Scientist: The target is a CARD domain-containing protein from Neogobius melanostomus, possibly just one domain of it: MILELCCRGLRAPGRGHFVDRHQIELIKRVSNINPILDHLLKEEVLTQEQYDQARAIPTTQDKMRFLFRGPLKAGELSKDKLLSALEKEEKYLIKDLRGKK

The starting binder is a nanobody, numbered sequentially along its chain: QVQLVESGGGLVQAGGSLRLSCAASGNLPEPYYVGWYRQTPGSQRELVATIIIVRSRGAGNTNYVDSVKGRFTISGDNAKNTVYLQMSSLKPEDTAVYYCNLLQLDDESDSLLNYWGQGTQVTVSS

Predicted structure:
């Protein structure tokens, strides 16, 4: 578990979760937000109500802020699922952020 | 603390009109997002319409689900901290409890403020 997460750049002891460490860049640079929201609904990170609320927000930046300030506070598993969606839908962004450490 | 009170629901015949109000009380820094949702028994709440409220402009962008486009209009009155849903050409399938929802991304506290009203019943008879 911890070694696998560490190898994928998700979390290391004493550093916090990857999505938290890169929160500002993710808010600023994520563009393909609707497929990410779809993934989070399917993985039960978002309830249908939360999904509808997120879809109603007009900007991608505020959709990302909604995630960080609401649903992702549920815990580390939710953040793992966000990272998985980002790896699928924003692979070059995630590759870039991993290179920056 | 924000409280939302919906009003304006009632019984109306098909083809008729109603105006719902969502009045917000308390300190309400801008910008914020208001949505009208509706719910029938045994179903989840579904989105109907949204509006952004911005201090310098009052009401901003609006959006509607397809089933209400051209029939419903969402608008805001910043002086009264109130958002309206004007419903016209009502159909029996519009029968539901209507809720307003207020979301605010409060940058000062880095938090999400998410408020729901109690709901107002709309019943459209055939």
């Amino acid at each position: 578990m911890i070694l696998e997460l560490c190898c994928r750049g998700l979390r290391a002891p004493g550093r916090g979760h990857f999505v938290d460490r890169h929160q500002i860049e993710l808010i600023k640079r994520v563009s393909n937000i609707n497929p990410i929201l779809d993934h989070l609904l399917k993985e039960e990170v978002l309830t249908q109500e939360q999904y509808d609320q997120a879809r109603a927000i007009p900007t991608t930046q505020d959709k990302m802020r909604f995630l960080f300030r609401g649903p992702l506070k549920a815990g580390e598993l939710s953040k793992d699922k966000l990272l998985s969606a980002l790896e699928k839908e924003e692979k070059y962004l995630i590759k870039d952020l991993r290179g920056k450490k | 603390q924000v409280q939302l009170v919906e009003s304006g629901g009632g019984l109306v015949q098909a083809g008729g009109s109603l105006r719902l109000s969502c009045a917000a009380s308390g300190n309400l820094p801008e910008p914020y997002y208001v949505g009208w949702y509706r719910q029938t028994p045994g179903s989840q709440r579904e989105l109907v319409a949204t509006i952004i409220i911005v201090r310098s402009r009052g009401a901003g962008n609006t959006n509607y689900v397809d089933s209400v486009k051209g029939r419903f209009t969402i608008s805001g009155d910043n002086a009264k901290n109130t958002v309206y849903l004007q419903m016209s050409s009502l159909k029996p399938e519009d029968t539901a409890v209507y809720y307003c929802n207020l979301l605010q991304l409060d940058d000062e506290s880095d938090s999400l403020l998410n408020y729901w009203g109690q709901g107002t019943q709309v019943t459209v008879s055939s």

What does the site look like?

Colleague: It is mostly helical. The target's Ile57, Pro58 and Phe66 offer nonpolar surface among polar Gln53 and charged Glu49, Asp62, Arg65 and Arg69. The binder's CDR3 makes most of the contacts, helped by CDR1, CDR2 and the framework. Nothing here is measured in a lab: structures and outcomes alike are computed predictions.

Scientist: The first round makes L103I+L112S in the binder's CDR3. Is affinity likely to rise or fall?

Colleague: It is likely to fall sharply. The binder's Leu103 rests against the target's Gln53, Ile57 and Phe66, and Leu112 against Phe66 and Arg69. The variant has no reliable pose, but reshaping one leucine and shrinking the other may uncover Phe66.

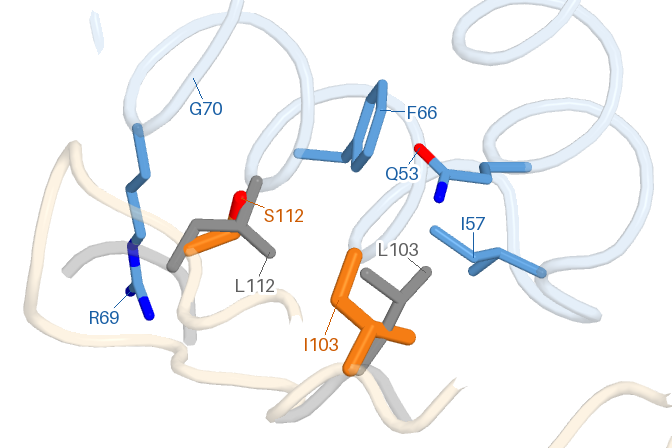
L103I+L112S overlaid on the earlier pose near Phe66 and Arg69, with old side chains gray, new ones orange and target residues blue. Each close-up shows one of several predicted models, with close polar atoms joined by dashes; only those that persist from model to model count as bonds in the text.

Scientist: How does Y33M+L105I, in CDR1 and CDR3, change affinity?

Colleague: It probably lowers it greatly. The binder's Tyr33 lies on the target's Pro58 and hydrogen bonds to Asp62, while Leu105 meets Asp62, Arg65 and Arg69. No dependable pose emerges. Methionine lacks tyrosine's ring and hydroxyl, though either replacement could be responsible.

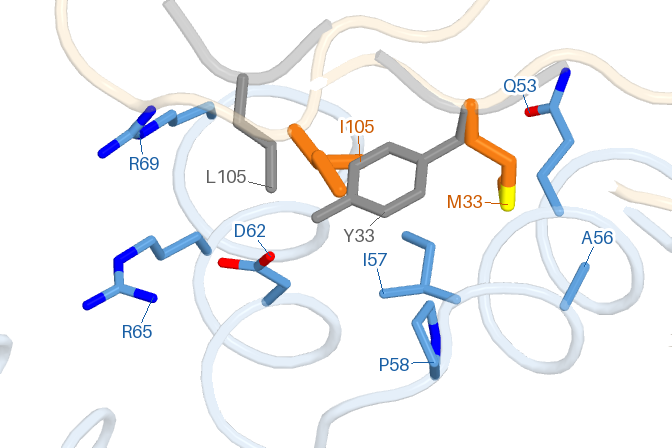
Y33M+L105I superimposed on the earlier pose, with target Pro58, Asp62, Arg65 and Arg69.

Scientist: Would D106W+S111N, both in CDR3, impair recognition?

Colleague: No, predicted recognition stays steady. Both original residues only graze the target's Arg69. Trp106 settles against Asp62, and Asn111 brushes Arg69 and Lys73. The binder's Leu105 gains Phe66, and backbone hydrogen bonds to Arg69 appear, but Asp107 loses its salt bridge and Ile52 leaves Pro58. These shifts may cancel, and the starting design stays.

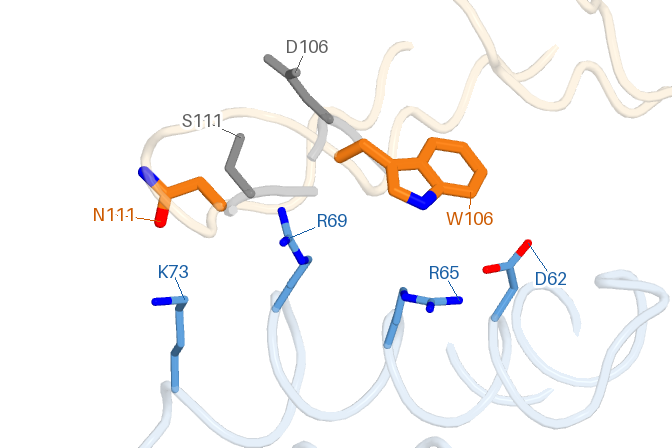
D106W+S111N beside target Asp62, Arg65, Arg69 and Lys73.

Scientist: Would L105F+N114I, in CDR3, outcompete the starting design?

Colleague: Plausibly not; they look evenly matched, so it isn't kept. Phe105 retains leucine's contacts and adds the target's Phe66. However, Ile114 cannot make Asn114's hydrogen bond to Gln53. The binder's Asn101 loses its bond to Gln53 too, and Ile52 slips off Pro58, perhaps offsetting the added packing.

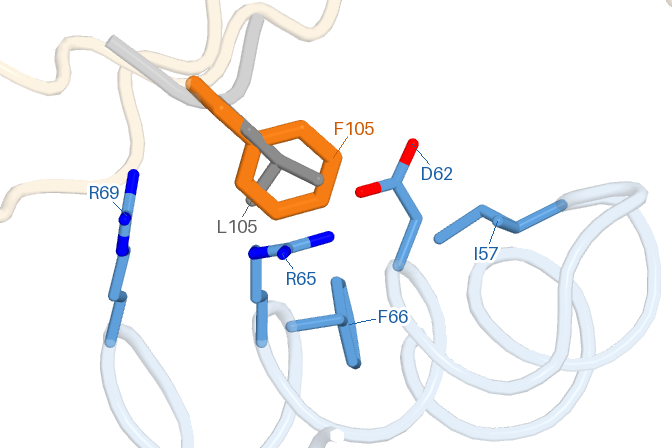
L105F among target Ile57, Asp62, Arg65, Phe66 and Arg69.

Scientist: Does L105I+D110H, again in CDR3, improve binding?

Colleague: No, predicted binding is worse. Ile105 reaches the target's Phe66 but leaves Arg69, and His110 only skims that arginine, where Asp110 forms a salt bridge. Loosening two holds on Arg69 is a plausible cause.

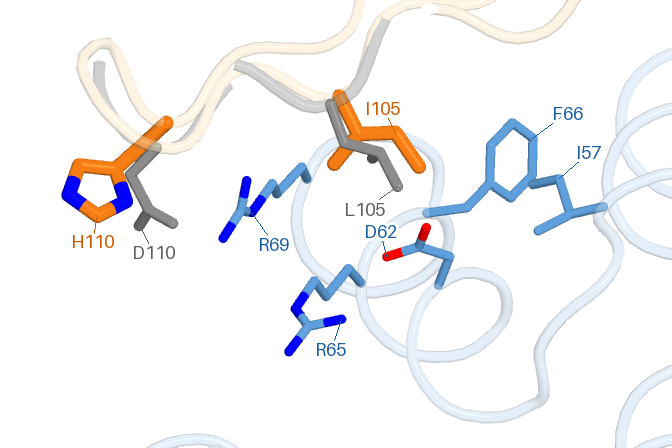
L105I+D110H near target Asp62, Arg65, Phe66 and Arg69.

Scientist: Is L105Y+L112T likely to gain or lose affinity?

Colleague: It is likely to lose a great deal. Both binder leucines lean on the target's Arg69, and Leu112 also covers Phe66. Threonine is shorter and more polar, while tyrosine brings a hydroxyl that needs room and a partner. With no trustworthy pose, the two effects can't be separated.

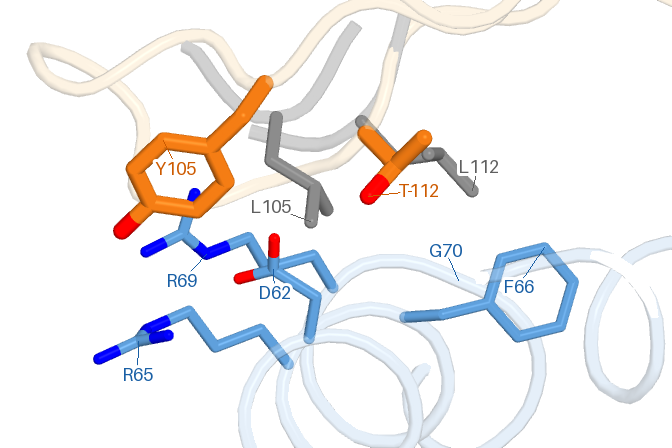
L105Y+L112T placed on the earlier pose, with target Asp62, Arg65, Phe66 and Arg69.

Scientist: What does D107Q+N114L, in CDR3, do to affinity?

Colleague: It probably lowers it severely. The binder's Asp107 pairs with the target's Arg69, and Asn114 hydrogen bonds to Gln53. Glutamine removes the charge and leucine the polar group, and the pose becomes uncertain. Losing both links together may be too much.

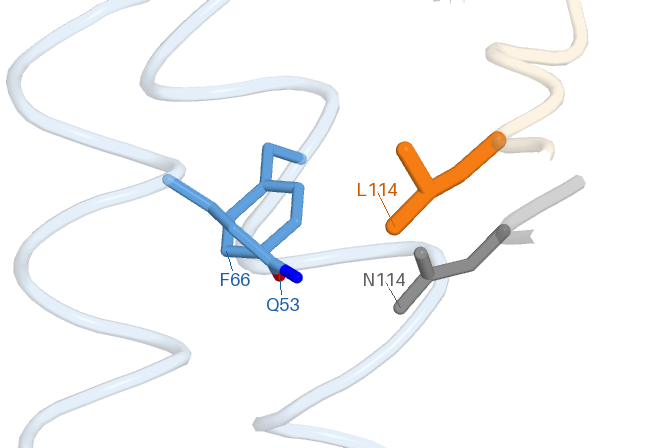
N114L beside target Gln53 and Phe66.

Scientist: Would D106Y+N114Y impair recognition?

Colleague: Yes, it is predicted to. The binder's Asp106 hardly meets the target, and a bulky tryptophan there is tolerated alongside S111N. That casts suspicion on tyrosine replacing the small amide bonded to Gln53, but no convincing pose is available to check.

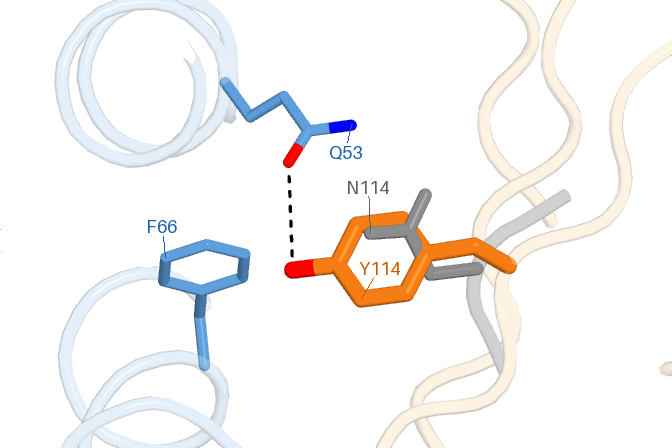
N114Y next to target Gln53 and Phe66.

Scientist: Would I52V+L105F, in CDR2 and CDR3, outcompete the starting design?

Colleague: Yes, plausibly it would, and it becomes the best design so far. The smaller Val52 still sits on the target's Pro58. Phe105 keeps Asp62, Arg65 and Arg69 and adds Phe66; an aromatic ring suits both another ring and arginine's flat charged group. Unlike in the earlier L105F pairing, the bonds to Gln53 survive, though valine may contribute too.

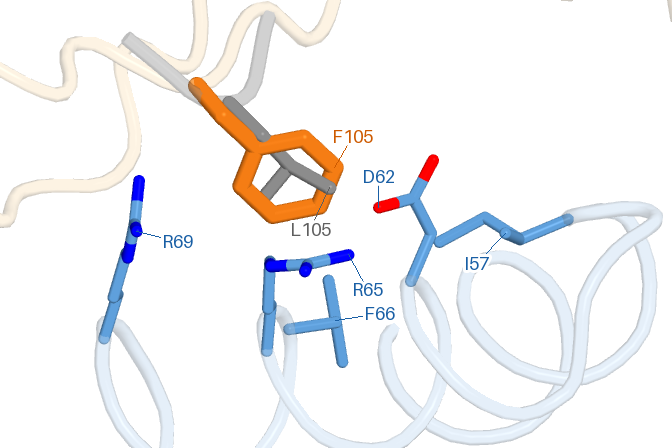
L105F with target Ile57, Asp62, Arg65, Phe66 and Arg69 around it.

Scientist: On that design, does Y33W+N101R, in CDR1 and CDR3, improve binding?

Colleague: No, it is expected to make binding much worse. Tryptophan lacks the hydroxyl that Tyr33 offers the target's Asp62, and arginine is far longer than Asn101, which bonds to Gln53. Crowding is conceivable, but the variant cannot be placed reliably.

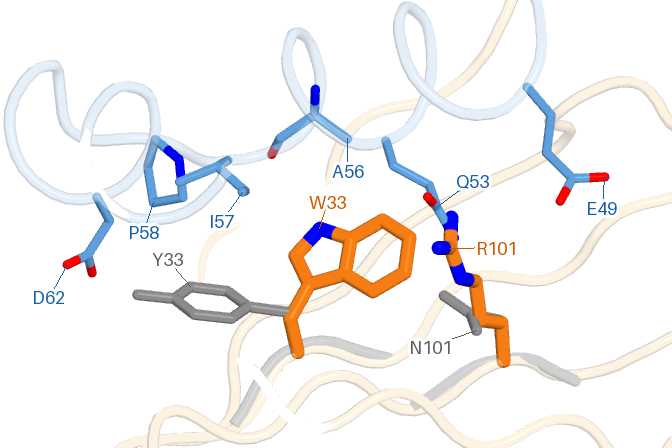
Y33W+N101R overlaid on the earlier pose, with target Gln53, Pro58 and Asp62.

Scientist: Is affinity likely to rise or fall with Y33P+F105I?

Colleague: It is likely to fall steeply, and no firm pose results. Both aromatic rings go: one from the target's Pro58, the other from the patch around Phe66 and Arg69. Proline also removes the hydroxyl that bonds to Asp62 and may distort the binder's backbone.

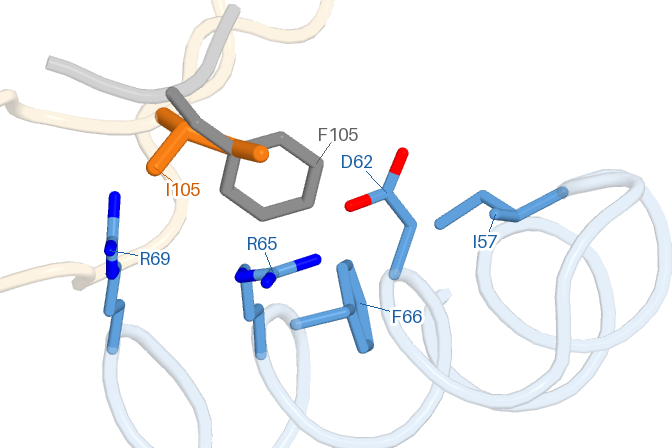
F105I superimposed on the earlier pose, among target Asp62, Arg65, Phe66 and Arg69.

Scientist: How does P29L+D110N, in CDR1 and CDR3, change affinity?

Colleague: It probably raises it, and both replacements carry forward. Asn110 hydrogen bonds to the target's Arg69 in place of aspartate's salt bridge, so a neutral partner seems sufficient there. Neither proline nor leucine at binder position 29 makes lasting contact. The contacts don't explain the gain, although removing proline could alter the loop's shape.

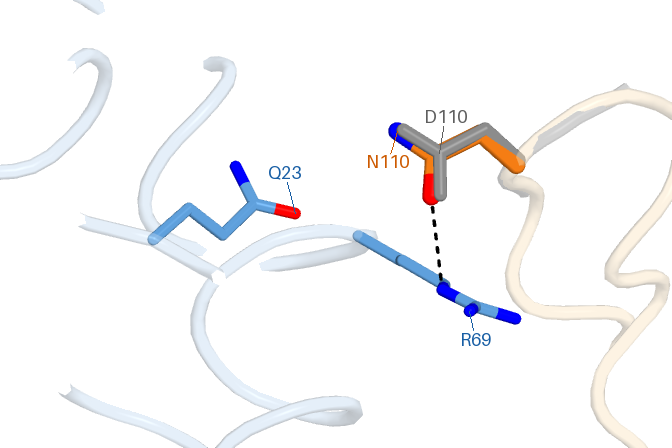
D110N near target Gln23 and Arg69.

Scientist: Would L103I+D107L impair recognition?

Colleague: Yes, severely, by the prediction. Ile103 keeps the target's Gln53 and Phe66 but loses Ile57. Leu107 cannot form a salt bridge and scarcely reaches Arg69, and the binder's Phe105 also lets go of it. The weakened grip on that arginine may matter, as may isoleucine's different branching.

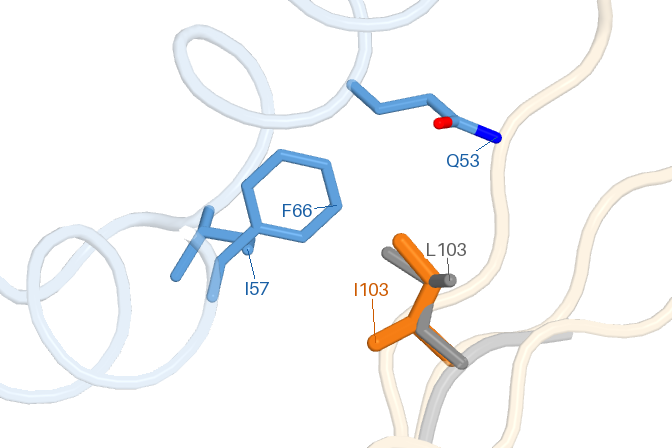
L103I against target Gln53, Ile57 and Phe66.

Scientist: Would P31K+V54I, in CDR1 and CDR2, outcompete the best design so far?

Colleague: Yes, plausibly, and it takes over as the best design so far. Pro31 has no stable contact, whereas the long, positive Lys31 forms a salt bridge with the target's Asp62. Binder position 54 makes no sustained contact before or after. The new charge pair is the natural explanation, though it isn't tested alone.

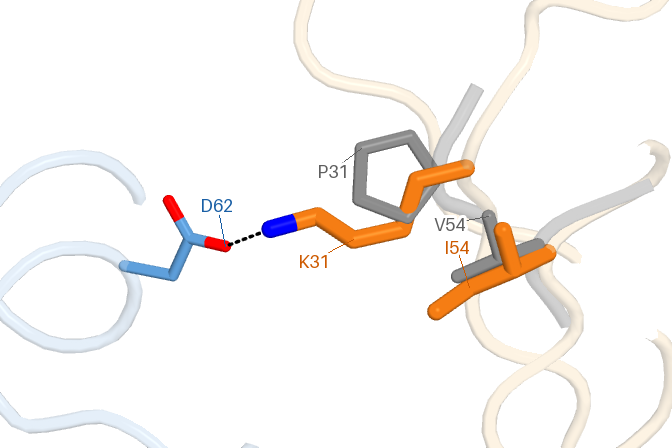
P31K+V54I shown with target Asp62.

Scientist: Does Y33I+L112I improve binding?

Colleague: No, modelled binding is far worse. The binder's Tyr33 now rests on both Pro58 and Asp62 of the target, still hydrogen bonding to the latter. Ile33 gives all that up for contact with Ile57. Ile112 preserves leucine's contacts with Phe66 and Arg69, so tyrosine's loss is the likelier cause.

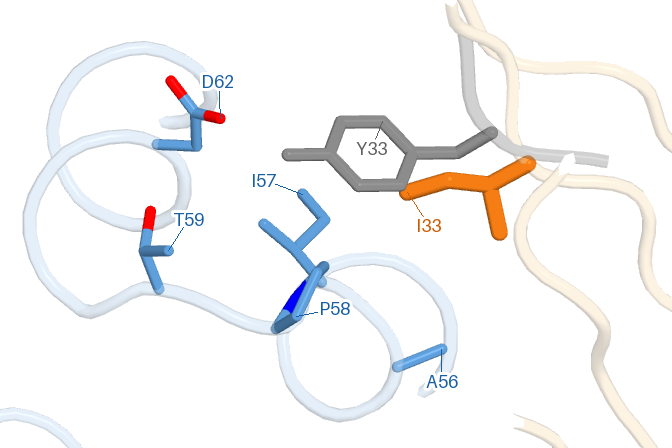
Y33I near target Ile57, Pro58 and Asp62.

Scientist: Is N101S+D106Q likely to gain or lose affinity?

Colleague: It is likely to lose heavily, with no credible pose. Serine may be too short to reproduce Asn101's hydrogen bond to the target's Gln53. The binder's Asp106 only brushes Arg69, but an effect of glutamine on the loop can't be excluded.

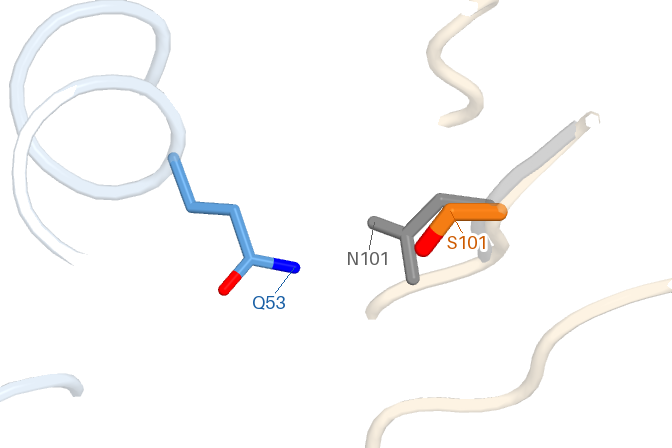
N101S placed on the earlier pose beside target Gln53.

Scientist: What does Y33N+L103M do to affinity?

Colleague: It probably lowers it greatly. Asn33 is polar but short, losing the target's Asp62 and just grazing Pro58. Leu103 touches only Phe66 in the best design so far, and Met103 adds Ile57, yet the binder's Asn101 loses its bond to Gln53. The extra packing apparently cannot cover these losses.

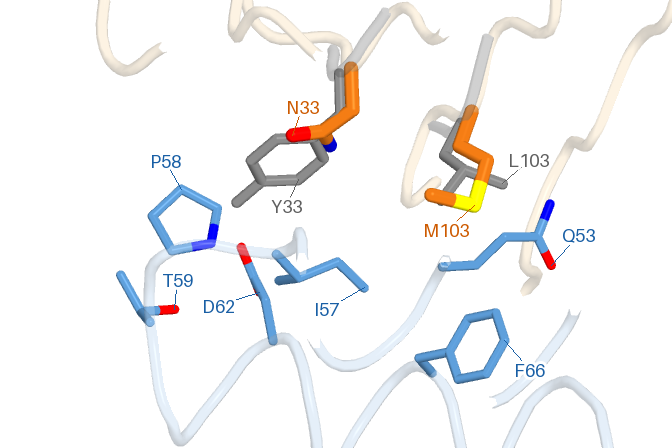
Y33N+L103M among target Gln53, Ile57, Pro58, Asp62 and Phe66.

Scientist: Would L103K+F105L impair recognition?

Colleague: Yes, a large loss is predicted, and the pose is unresolved. Lysine puts a charge where Leu103 meets the target's nonpolar Phe66. Returning binder position 105 to leucine removes the ring that also meets Phe66, so that residue may lose cover twice over.

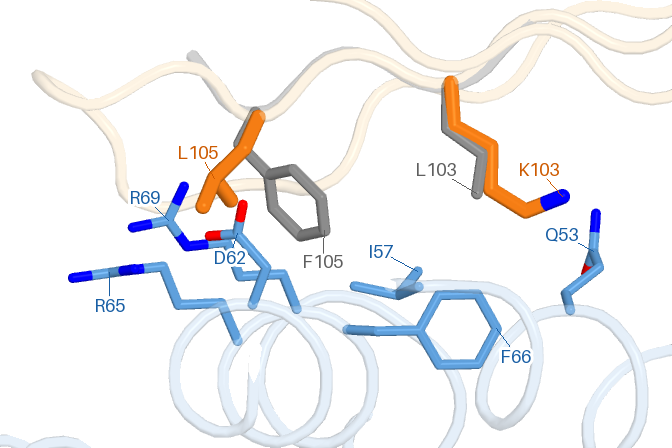
L103K+F105L overlaid on the earlier pose, with target Asp62, Arg65, Phe66 and Arg69.

Scientist: Which design comes out best overall?

Colleague: The one carrying P29L+P31K+I52V+V54I+L105F+D110N. It is predicted to bind far better than the start, with moderate confidence in its interface. Its sequence is: QVQLVESGGGLVQAGGSLRLSCAASGNLLEKYYVGWYRQTPGSQRELVATIVIIRSRGAGNTNYVDSVKGRFTISGDNAKNTVYLQMSSLKPEDTAVYYCNLLQFDDESNSLLNYWGQGTQVTVSS

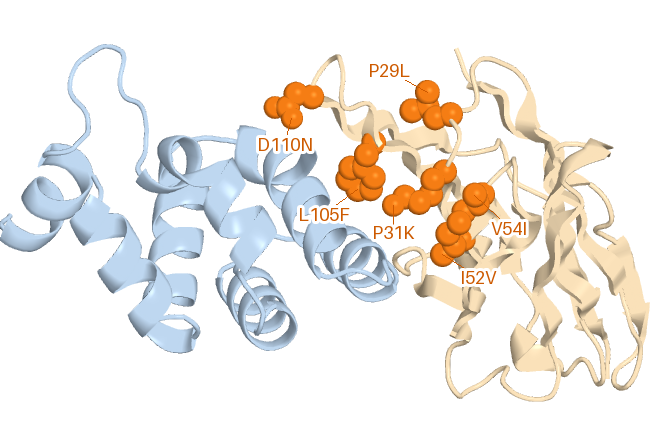
The whole final complex, with the target pale blue, the binder pale orange and side chains that differ from the start as orange spheres.

Scientist: What does this target want from a binder?

Colleague: The predictions favor nonpolar cover for the target's Phe66, supplied by the binder's Leu103, Phe105 and Leu112. The target's Arg69 suits packing from the latter two, a negative charge at 107 and a hydrogen-bonding amide at 110. Its Asp62 suits a positive Lys31 and the hydroxyl of Tyr33, whose ring joins Val52 on Pro58. Its Gln53 suits the compact amide of Asn101. Around these, the binder's Tyr37 meets Gln53, Thr50 meets Ala56, and Arg45 and Trp116 engage Glu49, though no round varies them.

The predictions argue against replacing Tyr33, Asn101 or Leu103, neutralizing Asp107, or putting small polar residues at 112. Every such variant fares far worse, but replacements always come in pairs, so each position's share remains an inference.